# Substitutions in a minibinder against a sigma-70 region 4 protein

The target was an RNA polymerase sigma-70 region 4 domain-containing protein from Eubacteriales.

Target sequence: MSKSEFETVLSGLECVKRPVEDAVLRNLRLENLRGAITELDVQGQNLLSLRYSGELTMEEIGQIYGISRMAVSKRLKKLHEKLGSSVS

Starting binder: PPISEEDIEEAVRELFREIVEAIRRFIEEGDLKGLLEVVERNREFIRSNILGFFAYIEKFRGSPRYEKLLEIFREVAA

A model of the two together, with the target as the first chain:
């Protein structure tokens, strides 16, 4: 049995034992977060989507908005804090 | 204990991952059916976040599947 085949078998066994309960809890948390994101104002939604779906760096986002990389970082931190409060 | 900024960032990233991976599978493997299923499940979320998804799609401008991908997301945005 190759190392790759062995790792595939182990992954399958671990997949059966724990992930069903974890997947249900994760899906519930993600649905709450999805709701919180869609309730953000347009500026907040645009920033998150550029960062996480567009995979743009903070510097690239700053160039789009005409602000510094540091200003983008501060805005993202505030959004994360707001989202953390919403899903707690 | 409070949820850390890193935990929230990872959860946000996980939320976008389903759609980003469906786009990549379509571009790389031609899985149109899989893409359409993910898009249909997530229409409202995609519309709310459309700017970033268009930015991601532009990375694949050289792909023969780019025009179809663009068509799908333009329809969601309409």

Every structure and outcome described here was predicted by a model, and none was measured experimentally.

## I to P at position 3, R to K at position 47, L to A at position 69

The calculation favored this mutant over the starting binder, so it became the reference, the design on which further substitutions were made. Binder I3, in a loop, had grazed target V87 and S88, whereas proline grazed G84 and S88. Binder positions 47 and 69 engaged the target neither before nor after. These contacts did not explain the gain.

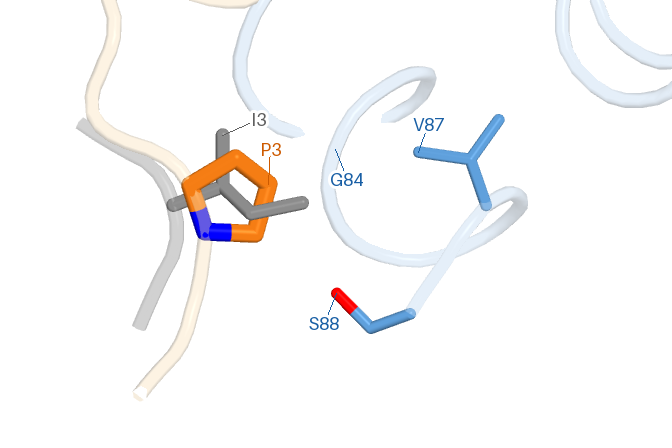
I to P at position 3, with the old side chain gray, the new one orange, and target G84, V87 and S88 blue. These views use one predicted model apiece and draw its polar contacts as dashes; the text goes by what most predictions agree on, which may be fewer bonds.

## E to A at position 5, L to A at position 51, G to A at position 52

These alanines were strongly disfavored, and the binder could no longer be placed reliably. Its E5 had met target K77 and H80, its L51 had rested against N46 and L50, and its G52 backbone had hydrogen-bonded to S49, S53 and G54. Lost side-chain contacts or crowding at the glycine could have been responsible.

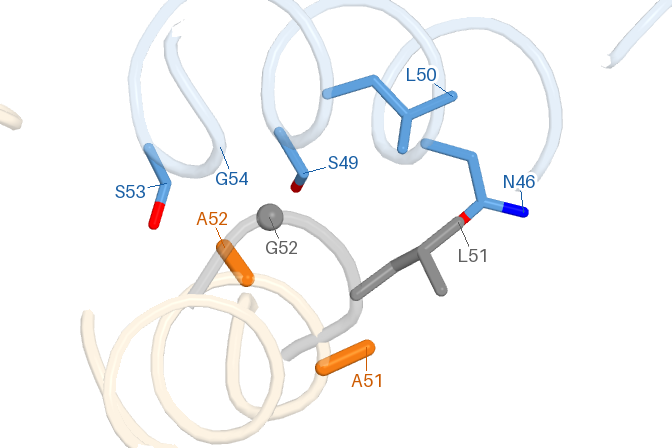
G to A at position 52 and L to A at position 51, with target N46, S49, L50, S53 and G54.

## G to R at position 62

The calculation was indifferent to this arginine, and the reference stood. Neither residue at this loop position engaged the target, and binder K59 lost its hydrogen bond to the target G54 backbone without evident cost.

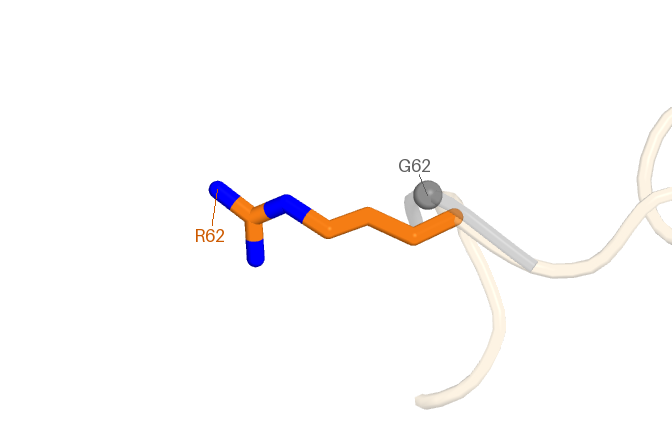
G to R at position 62, with no target residue near enough to draw.

## Y to L at position 56

Leucine at this site in helix 2 was neither favored nor disfavored, and was not kept. The tyrosine had leaned on target E55, while the smaller leucine only skimmed S53, G54 and E55. A new salt bridge from binder R24 to target E55 may have helped compensate.

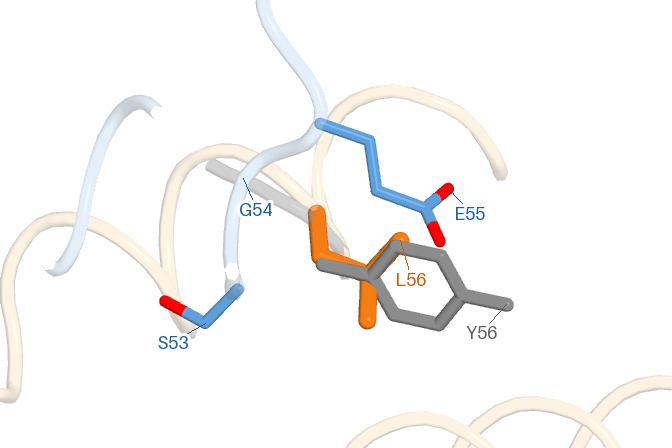
Y to L at position 56, beside target S53, G54 and E55.

## E to Y at position 14, L to Y at position 15, F to K at position 45

This mutant came out about level with the reference and was set aside. The binder moved, taking its position 14 from target L30 to R34, and its position 15 from L30, L33 and R34 to I37 and T38. Binder K45 lost the phenylalanine's hold on target R34 and I37, but the tyrosine rings may have covered that surface instead.

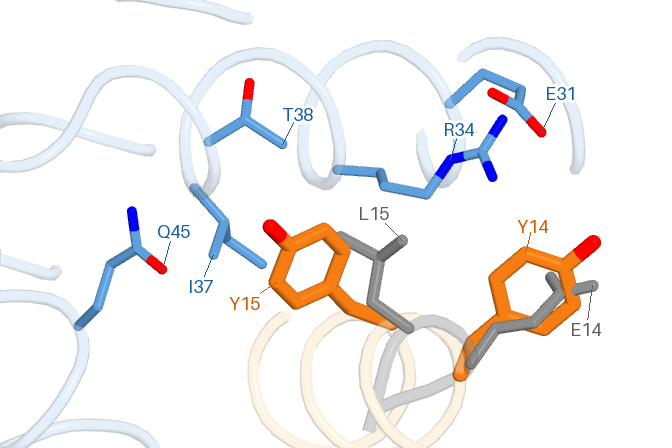
L to Y at position 15 and E to Y at position 14, with the old binder overlaid on the new pose near target R34, I37 and T38.

## E to A at position 9, R to E at position 24, G to R at position 62

The calculation strongly favored this combination, which became the reference. In helix 1, binder E9 had hydrogen-bonded to target Y52 and lain against Y52 and H80; alanine kept only the packing against Y52. The binder settled differently, its E5 now hydrogen-bonding to target Y52 instead of H80, and its P3 resting on L33 and G84.

Binder positions 24 and 62 had no persistent target partner before or after, and R62 alone had been neutral. The shorter side chain at position 9 may have allowed the new seating, although that substitution was never tested alone.

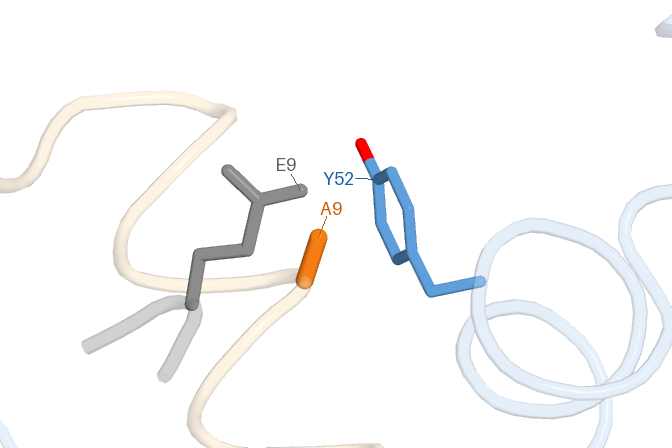
E to A at position 9, with the old binder overlaid on the new pose beside target Y52.

## L to F at position 51

Phenylalanine here was heavily disfavored. Binder L51 had fitted against target N46, L50 and Y65, with a backbone hydrogen bond to N46, and F51 maintained none of this. The site probably accommodated a branched aliphatic side chain better than a larger, rigid ring.

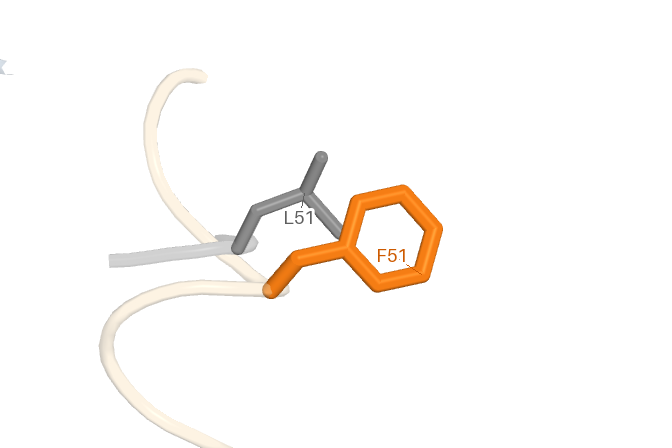
L to F at position 51, with the binders superposed and no target residue within drawing range.

## E to V at position 14

The calculation disfavored valine by a wide margin. Binder E14 had lain along target R34, which the short, uncharged valine no longer engaged, and the salt bridge from binder D7 to target R29 also disappeared. Lost reach, lost charge or valine's poor helix propensity could have contributed.

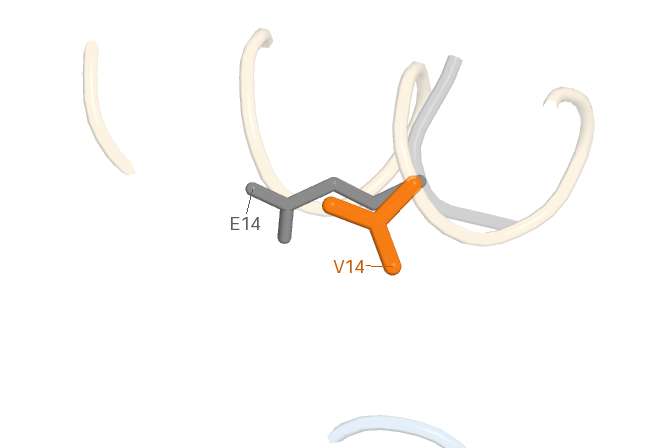
E to V at position 14, with the binders superposed and no target residue close enough to show.

## F to R at position 16, K to R at position 47, N to H at position 49

Together these substitutions were strongly disfavored. Binder R16 kept the phenylalanine's contact with target S49 but not S53, and R47 lost a glancing contact with V42. Binder H49 gave up the asparagine's hydrogen bond to target Q45, while the neighboring I50 and L51 lost their backbone bonds to target N46. Disruption of this polar network was a plausible cause, though no substitution was isolated.

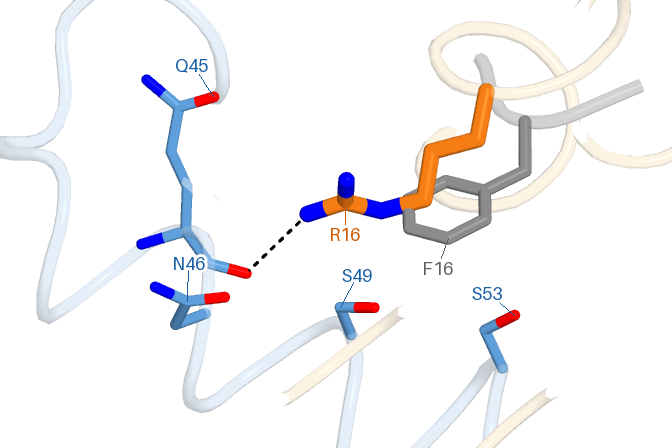
F to R at position 16, with target Q45, N46, S49 and S53.

## P to L at position 3, I to T at position 8, I to P at position 50

This mutant was sharply disfavored by the calculation. The binder moved, with L3 losing proline's contact with target L33, and the smaller, polar T8 losing isoleucine's contacts with L33 and Y52. Binder P50 lacked the former backbone hydrogen bond to target N46, consistent with proline having no amide hydrogen. Any of these changes could have been costly.

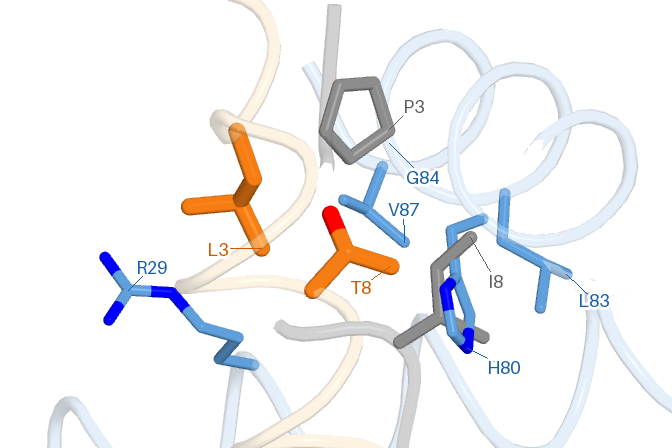
I to T at position 8 and P to L at position 3, overlaid in the new pose near target R29, H80, L83, G84 and V87.

## I to K at position 8, A to G at position 11, A to Y at position 55

The reference was greatly favored over this mutant. In an altered pose, binder K8 lost isoleucine's contacts with target L33, Y52 and L83, and G11 lost alanine's packing against L33 and R34. Binder Y55 reached beyond target L56 to L50 and I64. A charge at a largely hydrophobic site and a flexible glycine within helix 1 may have outweighed that added surface.

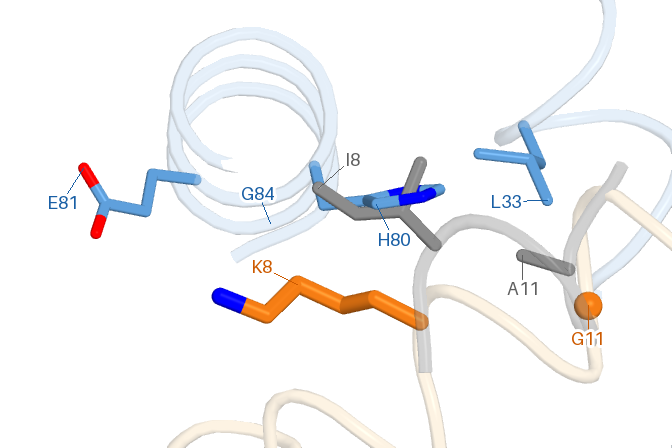
I to K at position 8 and A to G at position 11, overlaid in the new pose near target L33, H80, E81 and G84.

## D to H at position 7

Histidine at this helix 1 site was strongly disfavored. Binder D7 had formed salt bridges with target R26 and R29 and touched L30, whereas histidine found no lasting partner. The binder moved, and its E5 returned to target K77 and H80, suggesting that the carboxylate had helped hold the newer seating.

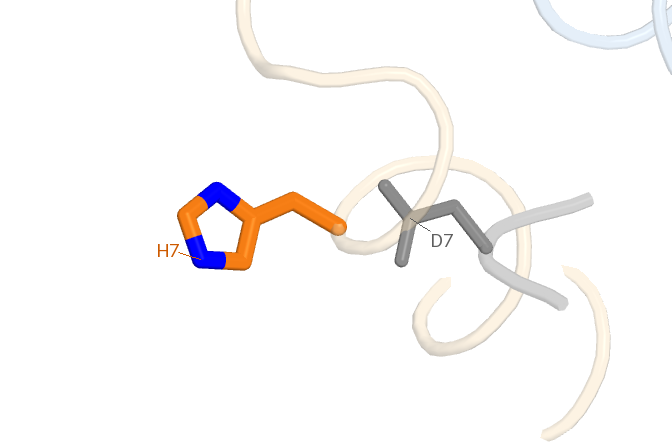
D to H at position 7, with the binders superposed and no target residue near enough to include.

## P to E at position 3, S to E at position 48, R to G at position 62

The calculation heavily disfavored this set. Binder E3 exchanged proline's contacts with target L33, G84 and V87 for a salt bridge to R29. Binder position 48 still only brushed the target, and position 62 remained unengaged. The ion pair may have been a poor replacement for nonpolar packing, though the other substitutions could not be excluded.

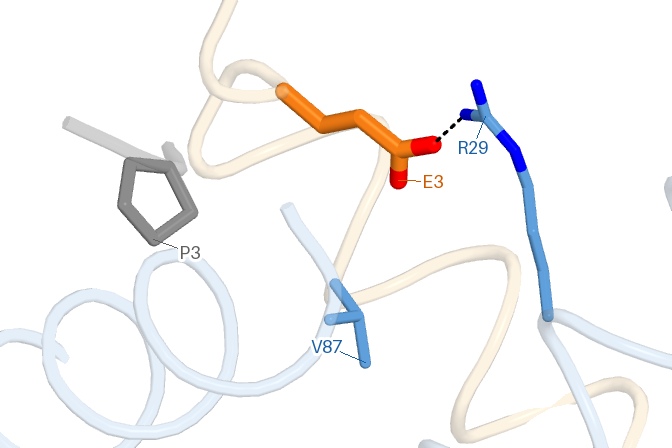
P to E at position 3, overlaid in the new pose with target R29 and V87.

## E to A at position 5, L to A at position 15, I to L at position 50

These substitutions were disfavored by a large margin. Binder A5 lost glutamate's contacts with target Y52 and H80, and A15 traded leucine's packing against R34, I37 and T38 for a backbone hydrogen bond to R34. Binder position 50 lost its backbone bond to target N46, and the binder was displaced. With losses at every altered site, none could be singled out.

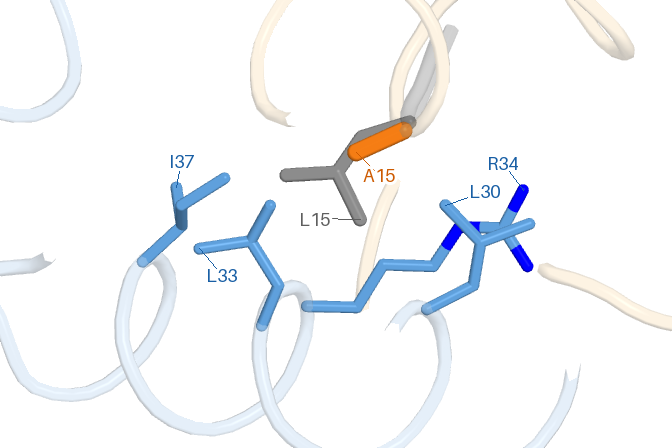
L to A at position 15, overlaid in the new pose with target L30, L33, R34 and I37.

## I to V at position 8, A to L at position 11, L to F at position 51

The calculation strongly disfavored this mutant. As the binder repositioned, V8 retained only target H80 among isoleucine's partners, and the bulkier L11 met target L30 instead of L33 and R34. Binder F51 touched only target N46. Because that phenylalanine had been very costly alone, little could be concluded about the other substitutions.

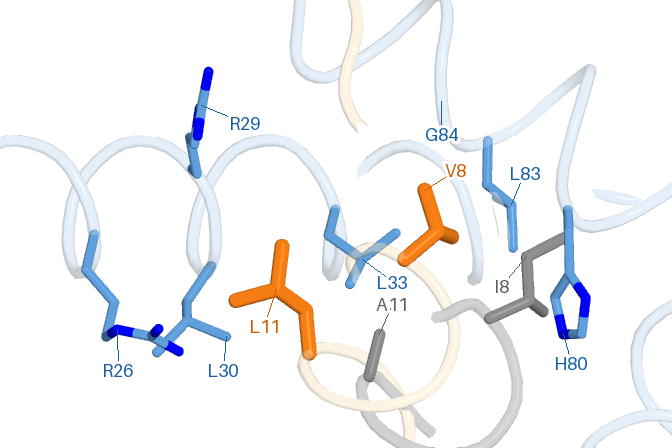
I to V at position 8 and A to L at position 11, overlaid in the new pose with target residues including L30, L33, H80 and L83.

## G to S at position 52

Serine here was disfavored. Binder G52 had used its backbone to hydrogen-bond to target S49, while serine bonded to S49 and the L50 backbone. However, binder N49 lost its packing against target S49, and binder K59 its salt bridge to E55. Making room for a side chain may have disturbed helix 2 more than the new bonds repaid.

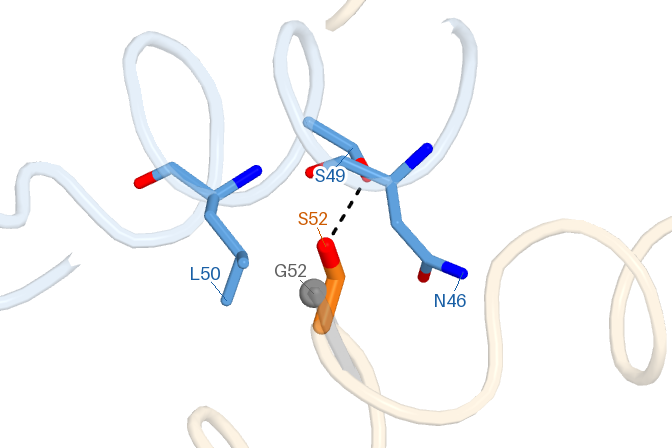
G to S at position 52, beside target N46, S49 and L50.

## S to F at position 48

Phenylalanine at this helix 2 site was sharply disfavored. Serine had only skirted target V42, Q45 and N46, whereas binder F48 lay against D41, V42 and Q45 and made a backbone hydrogen bond to N46. Binder N49 again lost its packing against target S49, but the contacts did not readily account for so large a penalty.

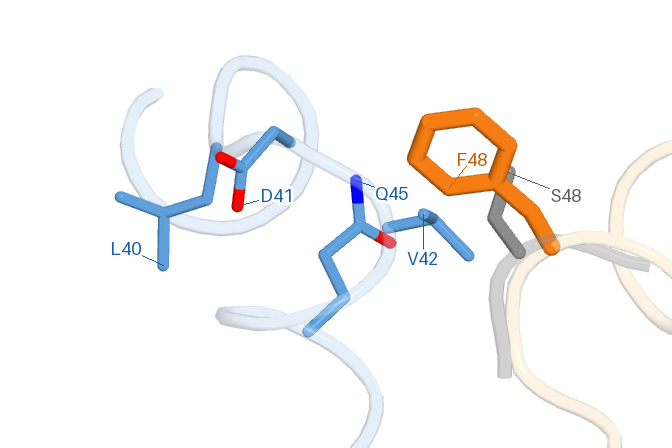
S to F at position 48, with target L40, D41, V42 and Q45.

## F to A at position 16

The calculation favored this alanine, and it was kept. Binder F16 had rested on target S49 and S53, while alanine only brushed S53. Nearby, binder V12 gained contact with target L48, and binder R13 hydrogen-bonded to the target Y52 backbone. Removing a bulky ring opposite small polar residues probably let helix 1 fit more closely.

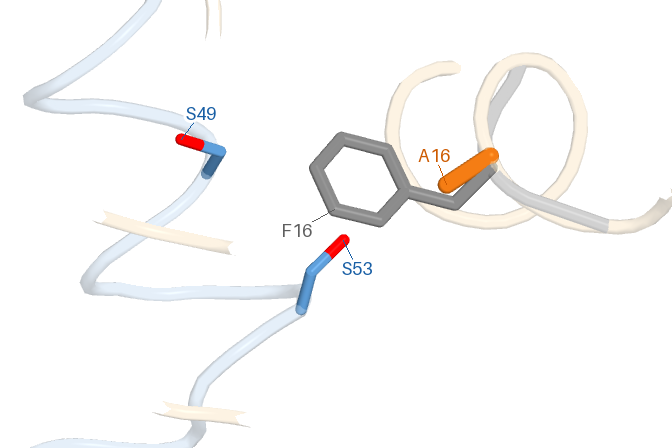
F to A at position 16, opposite target S49 and S53.

## The final design and what the predictions favored

That last mutant was the best design overall, strongly favored by the calculation over the start. It carried the new residues P3, A9, A16, E24, K47, R62 and A69, and its interface was predicted with confidence.

Final binder: PPPSEEDIAEAVRELAREIVEAIERFIEEGDLKGLLEVVERNREFIKSNILGFFAYIEKFRRSPRYEKALEIFREVAA

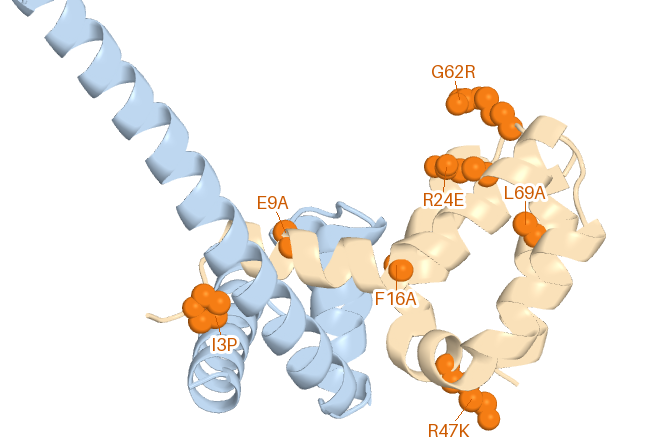
The whole final complex, with the target pale blue, the binder pale orange, and side chains that differ from the start as orange spheres.

In the models, the binder's first helix and preceding loop carried much of the interface. The predictions favored designs with nonpolar residues along this face: P3 against target L33, G84 and V87; I8 against L33, Y52, H80 and L83; V12 against L48 and Y52; and L15 against R34, I37 and T38. None of these was tested alone. Acidic binder residues flanked them, with D7 paired to target R26 and R29, E10 to R26, E14 lying along R34, and E5 hydrogen-bonded to Y52. Single substitutions supported keeping binder D7 and E14 in this pose. Alanine was favored at binder position 16 and, less certainly, suited positions 9 and 11.

On helix 2, the predictions favored binder L51 against target N46, L50 and Y65, with glycine beside it at position 52. The favored arrangement also kept hydrogen bonds from binder N49 to target Q45 and from the binder I50 and L51 backbone to target N46, along with a salt bridge from binder K59 to target E55.

The binder residues to avoid, by these calculations, were histidine at position 7, valine at 14, phenylalanine at 48 or 51, and serine at 52. Polar or charged residues at 3 and 8 and proline at 50 were also suspect, though seen only alongside other substitutions. Overall, the predictions favored a compact nonpolar face with acids opposite the target's arginines, and added bulk did not help even where it made new contacts.